Interviewer: The starting design is a 65-residue minibinder against a DUF3846 domain-containing protein from Bacillota.

Target sequence: MNVLVVEPGFLPYEKEINGLAEMQKTVGGLIQAIYPFQEEVALVCNENGIFEGLEFNRSIPERSYGGVFGTFFVCGLGEENFISLTPEQVKTYKERFKKAEVLIAMNGDKPFTIKVDADPKYPSERPRQPRKPPIR

Starting binder: SDEGLSFFAQYKRAARKLFKILTKALGEGASEADMAEIRAGLTPIEQEVFDVLYPLFKEQHDAAQ

Predicted complex (target, then binder):
Amino acid sequence: MNVLVVEPGFLPYEKEINGLAEMQKTVGGLIQAIYPFQEEVALVCNENGIFEGLEFNRSIPERSYGGVFGTFFVCGLGEENFISLTPEQVKTYKERFKKAEVLIAMNGDKPFTIKVDADPKYPSERPRQPRKPPIR
Amino acid sequence: SDEGLSFFAQYKRAARKLFKILTKALGEGASEADMAEIRAGLTPIEQEVFDVLYPLFKEQHDAAQ
């Protein structure tokens, strides 16, 4: 199935994932599916991401616990299984997760973050290190 | 970056640095003039982080007065 992978600090990218073993490898452990969005998609993350000390990834304000730690992916929902995202869904979640987030603090269950430009997963030449963020 | 740091890594470093600076400065009773001097001595990325964090640290500090 074609999914959208989101890593801490990186732009979202599409990946072909087939079967439980590849899902677990992608999230770095046992999978948890959550359903924070009002459409037929799942967010699949590491079940124990916080307790394993995985890096903070993205805010999910639709949930009471508003953060995800470690790499996660978004996939479509079939009746009894995970399915590929549609091209429209890929575009939607690429836009949603295009900014990376630096965790400053947790306010209860709500992360307080700074949204920053994400790094490309498949880097070409790196930008020069500026005294300020690069101008696009 | 030229130093091998991504933007994400540079912002994470700046956030850790500013958390310590602001905690210490507010705990020591730094004035607004002191804070402006601190900000002036920061890099552009650090100033961006300062501008996000300082209002929140100030709000928490003022609420405890």

How does it sit?

Designer: Every structure and outcome here is computed, not measured. On the binder's first helix, Phe8, Tyr11 and Lys12 cover target strand residues including Val102 and Val116, and Lys12 forms a salt bridge with target Glu55. On the third helix, Val49, Val52, Leu53 and Leu56 lie across target Ile104, Phe112 and Ile114. Binder Ser6 hydrogen-bonds to Asp119 in a target loop.

Interviewer: Binder Tyr11 rests on target Val116. What does tyrosine 11 to leucine do?

Designer: It is predicted to weaken binding, and the variant has no reliable placement on the target. Leucine may be a poor substitute for the broad ring.

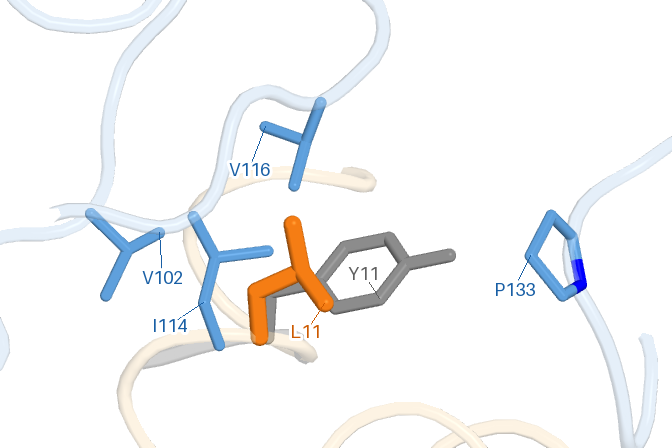
Tyrosine 11 to leucine, overlaid on the earlier pose, with the old side chain gray, the new orange, and target residues including Val116 blue. These views use one predicted model apiece and draw its polar contacts as dashes; the text counts only contacts that most of the models share.

Interviewer: What about lysine 12 to isoleucine with isoleucine 45 to valine? Lys12 meets target Glu55 and Val102, and Ile45 meets target Pro133.

Designer: The modelled interaction gets weaker, and the pose is uncertain. Isoleucine cannot form the salt bridge, a plausible cost, though either mutation could be responsible.

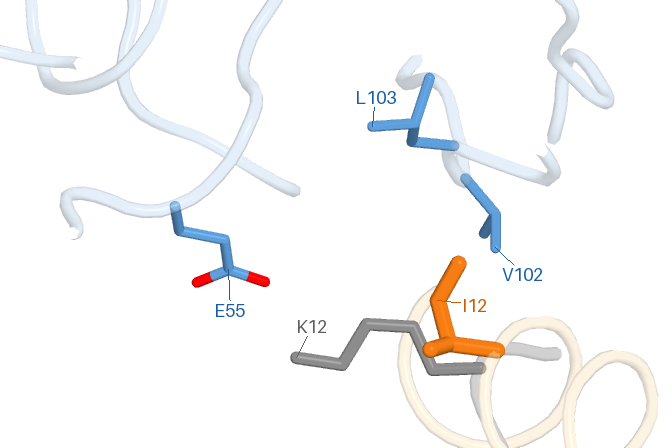
Lysine 12 to isoleucine, overlaid on the earlier pose, near target Glu55 and Val102.

Interviewer: And phenylalanine 7 to tryptophan, where the original ring touches target Pro133 and Pro134?

Designer: Predicted binding is about the same. The binder shifts and tryptophan lies against target Asp119, apparently trading one contact for another.

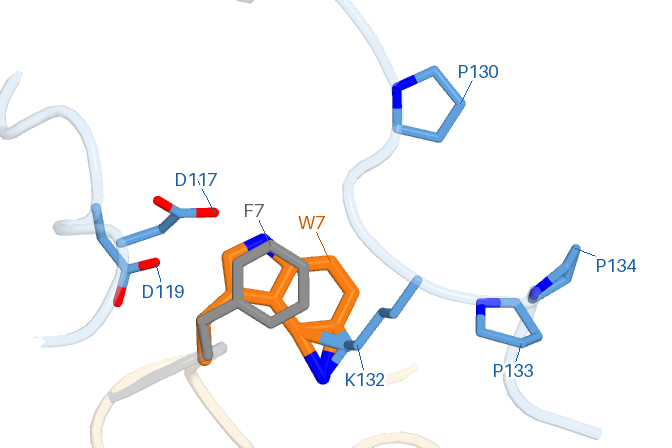
Phenylalanine 7 to tryptophan, with target Asp119, Pro133 and Pro134.

Interviewer: Binder Leu53 sits against target Ile104. How does leucine 53 to phenylalanine fare?

Designer: The modelled interaction hardly changes, so the start remains the running best. In a shifted pose, the ring meets the same residue and binder Phe8 reaches target Val116. The extra bulk seems to offer little.

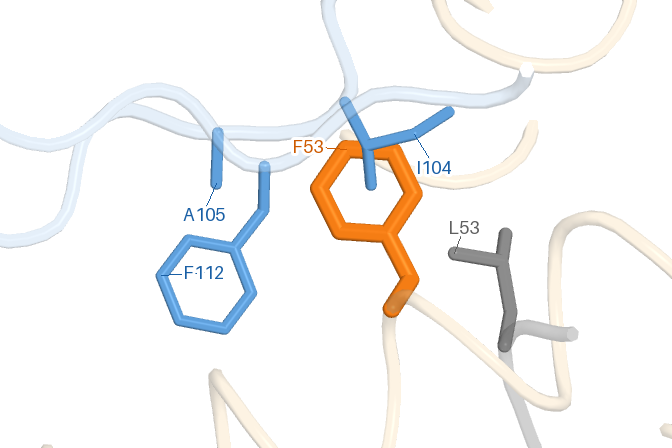
Leucine 53 to phenylalanine, beside target Ile104, Ala105 and Phe112.

Interviewer: Take phenylalanine 19 to lysine with leucine 56 to lysine. Phe19 grazes target Ile104, while Leu56 rests on target Phe112.

Designer: The pair is predicted to strengthen binding and becomes the running best. The pose adjusts, with Lys19 lying against target Ile104 and hydrogen-bonding to its backbone, and Lys56 still on target Phe112. Lysine offers a nonpolar stem and a charged tip, which may suit the rim of a hydrophobic patch, but neither mutation can be credited alone.

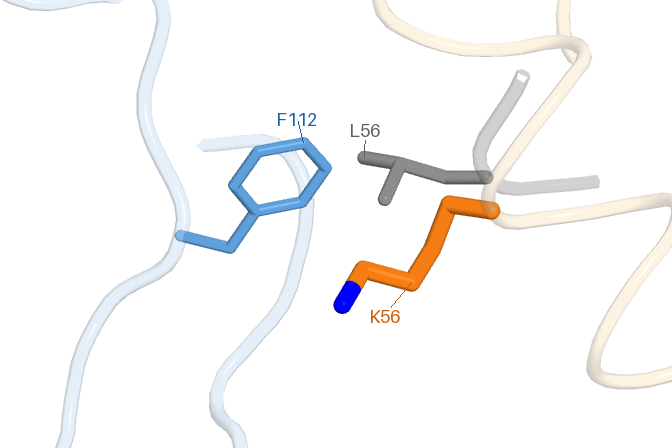
Leucine 56 to lysine, beside target Phe112.

Interviewer: On that design, what comes of valine 52 to leucine? The valine touches target Phe112 and Ile114.

Designer: The modelled interaction gets much stronger, and this mutation is carried forward too. Leu52 contacts only target Ile114, but the binder resettles: the backbones of its Phe7 and Phe8 hydrogen-bond to target Asp119, and Phe8 gains target Glu101. The longer side chain may help by seating the whole binder differently.

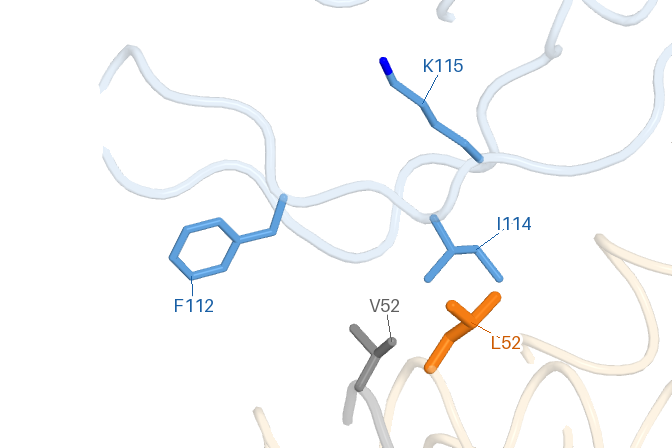
Valine 52 to leucine, with target Phe112, Ile114 and Lys115.

Interviewer: Consider phenylalanine 8 to tyrosine with leucine 52 to histidine. Phe8 nestles among target Gly9, Ala100, Glu101, Val102 and Val116, and Leu52 is on target Ile114.

Designer: That variant is expected to be a far weaker binder. Tyr8 hydrogen-bonds to target Glu55 and His52 keeps its partner, but the pose moves and binder Phe7, Val49 and Phe57 each lose a contact. Polar groups may be costly on these largely nonpolar surfaces, even with a new hydrogen bond.

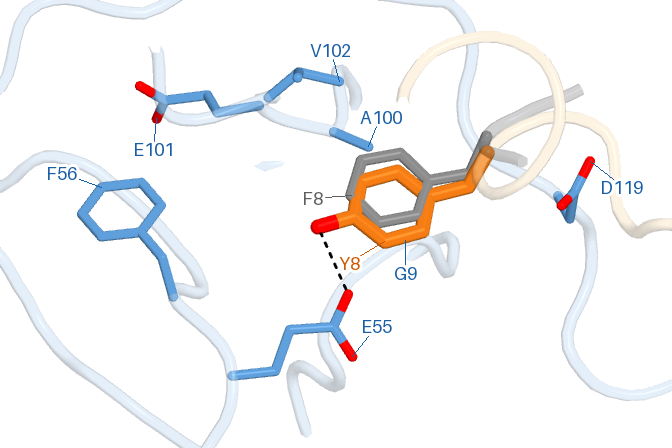
Phenylalanine 8 to tyrosine, among target Gly9, Glu55, Ala100 and Val102.

Interviewer: In that same niche, what about phenylalanine 8 to isoleucine alone?

Designer: It is predicted to impair binding. The backbone bond to target Asp119 survives and binder Phe7 picks up target Asp117, but of the ring's partners, isoleucine keeps only Gly9. Being hydrophobic is probably not enough without the ring's reach.

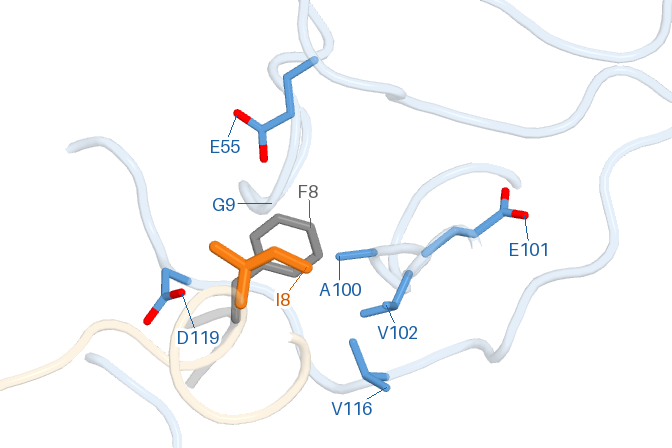
Phenylalanine 8 to isoleucine, with target Gly9, Val102, Val116 and Asp119.

Interviewer: How about phenylalanine 7 to valine with tyrosine 11 to tryptophan? In the running best, Phe7 touches target Arg128 and Pro130, and Tyr11 touches target Val116.

Designer: The modelled interaction gets weaker. Val7 keeps just its backbone bond, and Trp11 stays on target Val116. As the binder shifts, its Leu53 gains target Phe112, but Phe8 loses its backbone bond and Val49 leaves target Ile114. The larger ring might displace the helix, though the two effects cannot be separated.

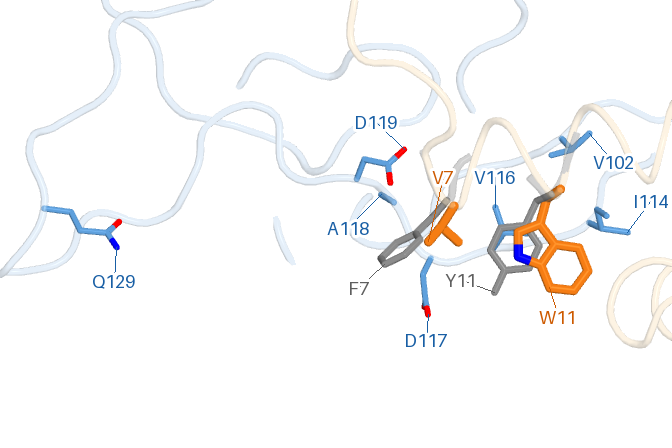
Tyrosine 11 to tryptophan and phenylalanine 7 to valine, near target Val116 and Asp119.

Interviewer: And lysine 19 to threonine with proline 44 to tyrosine? Lys19 bonds to the backbone of target Ile104, and Pro44 touches target Lys132.

Designer: Expected binding stays roughly level, so neither is kept. Thr19 only brushes target Ile104, Tyr44 lies on target Pro133, and binder Phe7 leaves target Arg128. Either the lysine's hydrogen bond matters little or the tyrosine compensates.

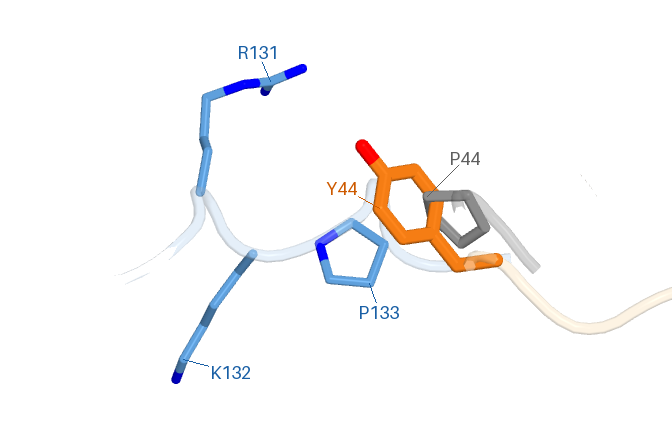
Proline 44 to tyrosine, beside target Arg131, Lys132 and Pro133.

Interviewer: What happens with phenylalanine 7 to methionine and valine 49 to leucine? Phe7 has its backbone on target Asp119 and its ring on target Arg128 and Pro130, while Val49 meets target Ile114.

Designer: Together they are predicted to weaken binding greatly. Leu49 keeps its partner, but the pose changes, Met7 merely skims target Asp117 and Asp119, and both backbone bonds to Asp119 disappear. Added bulk at 49 could be pushing the binder out of position, although methionine may contribute.

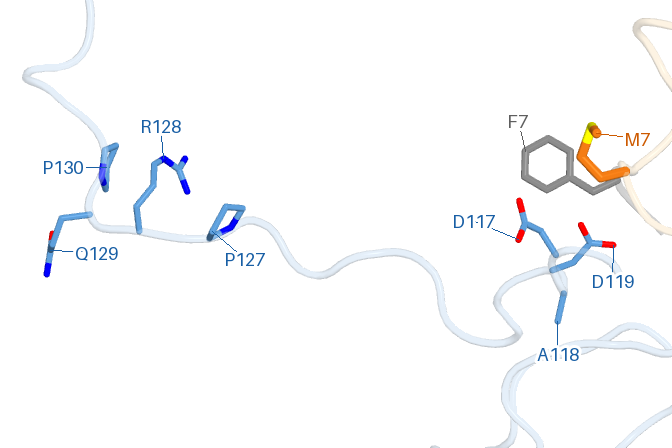
Phenylalanine 7 to methionine, with target Asp117, Asp119, Arg128 and Pro130.

Interviewer: Binder Tyr11 still rests on target Val116. What does tyrosine 11 to leucine do in the present running best?

Designer: A much weaker binder is expected. Leucine reaches target Val116, yet both backbone bonds to target Asp119 go, as does binder Val49's contact with target Ile114. Tyrosine's shape may set a spacing that these other contacts depend on.

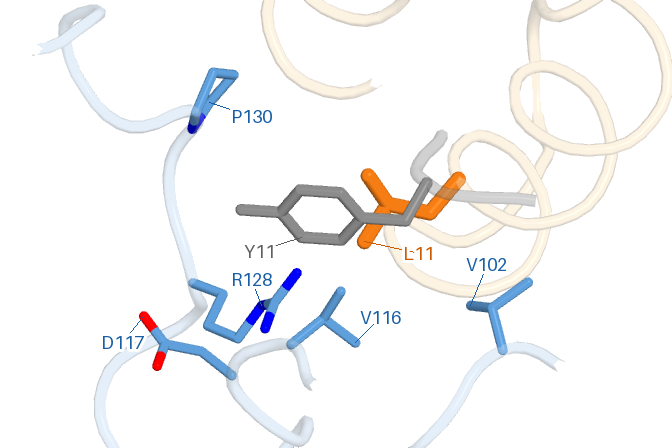
Tyrosine 11 to leucine, near target Val102, Val116 and Asp117.

Interviewer: Binder Ala15 only just reaches target Val102 and Ile104. What about alanine 15 to isoleucine?

Designer: The modelled interaction gets far weaker. Isoleucine presses on both residues, and binder Phe8 gains target Glu55, but the shifted binder loses target Arg128 and both backbone bonds to target Asp119. The larger side chain probably acts as a wedge.

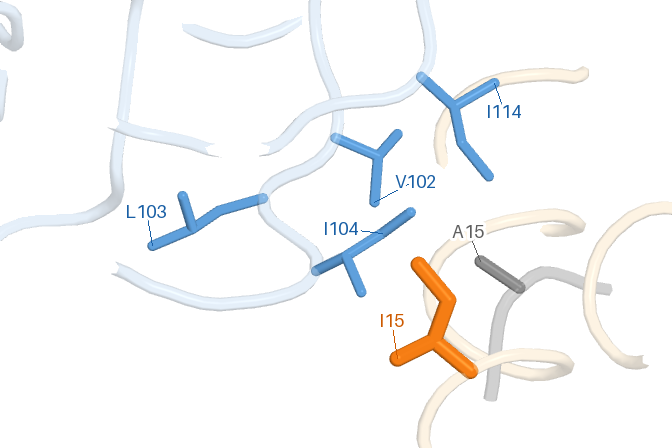
Alanine 15 to isoleucine, facing target Val102, Ile104 and Ile114.

Interviewer: Take phenylalanine 8 to proline with leucine 53 to valine. Phe8 occupies its niche and bonds to target Asp119, while Leu53 spans target Ile104 and Ile114.

Designer: This is predicted to impair binding severely, with no dependable pose to inspect. Proline lacks both the aromatic ring and the backbone amide hydrogen, and valine is shorter than leucine, so any of those losses could matter.

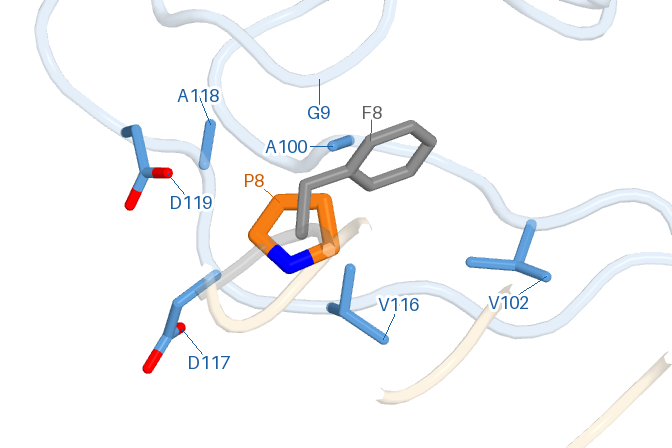
Phenylalanine 8 to proline, with target Gly9, Val102, Val116 and Asp119.

Interviewer: And alanine 15 to valine, at that light contact with target Val102 and Ile104?

Designer: The variant is expected to be a weaker binder. Valine touches both, plus target Ile114, but binder Val49 and Leu53 lose their hold on Ile114. As with isoleucine, a branched side chain here seems to gain contacts at the expense of others.

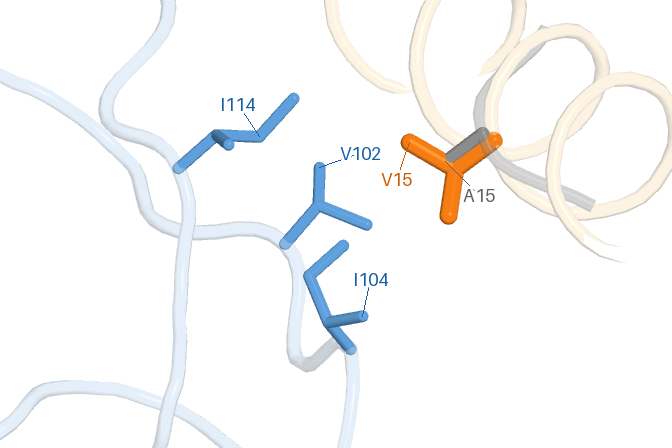
Alanine 15 to valine, facing target Val102, Ile104 and Ile114.

Interviewer: What of serine 6 to lysine with phenylalanine 7 to arginine? Both originals hydrogen-bond to target Asp119, and the ring touches target Arg128 and Pro130.

Designer: Predicted binding is essentially unchanged, and the running best stands. Lys6 gives up the hydrogen bond, while Arg7 keeps its backbone bond and adds a salt bridge to target Asp117. The gains and losses may cancel.

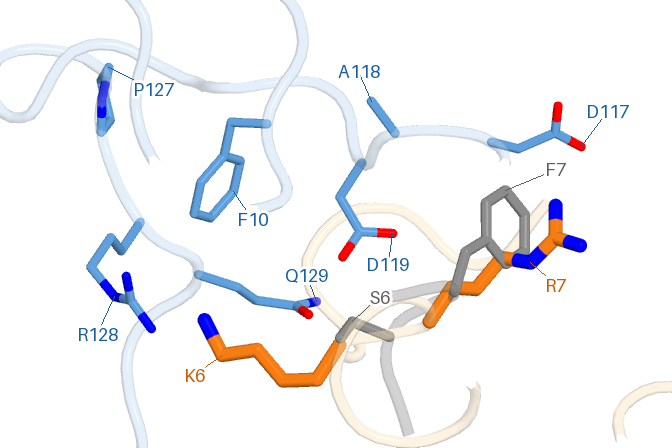
Phenylalanine 7 to arginine and serine 6 to lysine, near target Phe10, Asp117 and Asp119.

Interviewer: Binder Phe57 leans on target Ile104. How does phenylalanine 57 to methionine fare?

Designer: It is predicted to improve binding and is kept. Met57 settles on target Phe112, which binder Leu53 now also reaches, while binder Phe7 leaves target Arg128. A flexible side chain may let the third helix fit more closely around the target's ring.

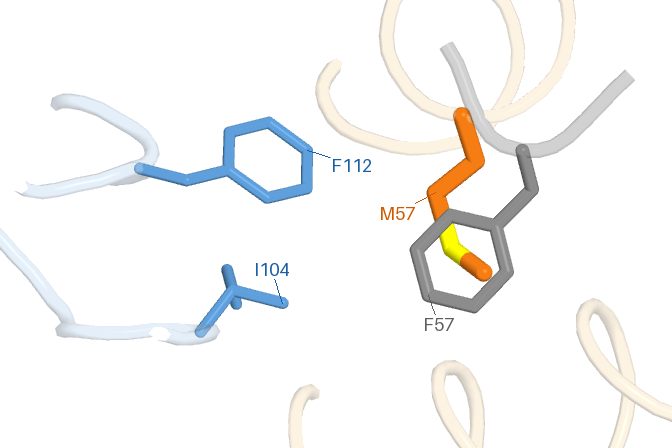
Phenylalanine 57 to methionine, with target Ile104 and Phe112.

Interviewer: Which design is best overall?

Designer: The one combining phenylalanine 19 to lysine, valine 52 to leucine, leucine 56 to lysine and phenylalanine 57 to methionine. It is expected to be a far stronger binder than the start, and its interface is modelled with confidence.

Final binder: SDEGLSFFAQYKRAARKLKKILTKALGEGASEADMAEIRAGLTPIEQEVFDLLYPKMKEQHDAAQ

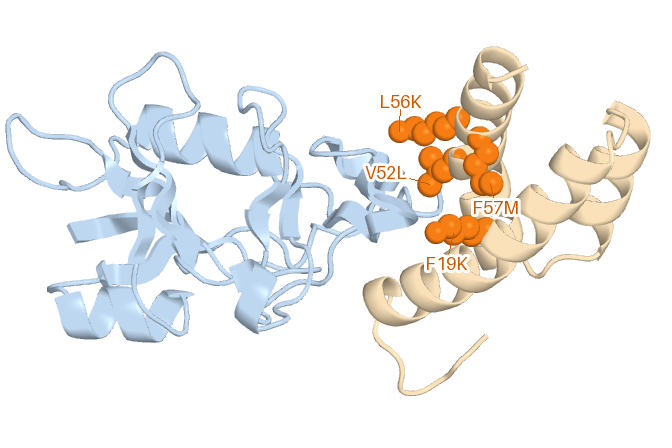
The final complex, with the target pale blue, the binder pale orange, and side chains that differ from the start as orange spheres.

Interviewer: So what does this target want from a binder?

Designer: The predictions favor covering its hydrophobic strands while the binder's backbone at 7 and 8 hydrogen-bonds to target Asp119. On the first helix, that means phenylalanine at 8, tyrosine at 11, a small alanine at 15, and probably lysine at 12 for target Glu55. The side chain at 7 appears more negotiable.

On the third helix, they favor valine at 49 and leucines at 52 and 53 over target Ile114, with methionine at 57 on target Phe112. Lysines at binder positions 19 and 56 are favored as a pair.

They argue against enlarging 15, replacing the rings at 8 or 11 with aliphatic side chains, or making 8 and 52 more polar together. A new local contact seems worth little if it unseats the binder from target Asp119 or Ile114.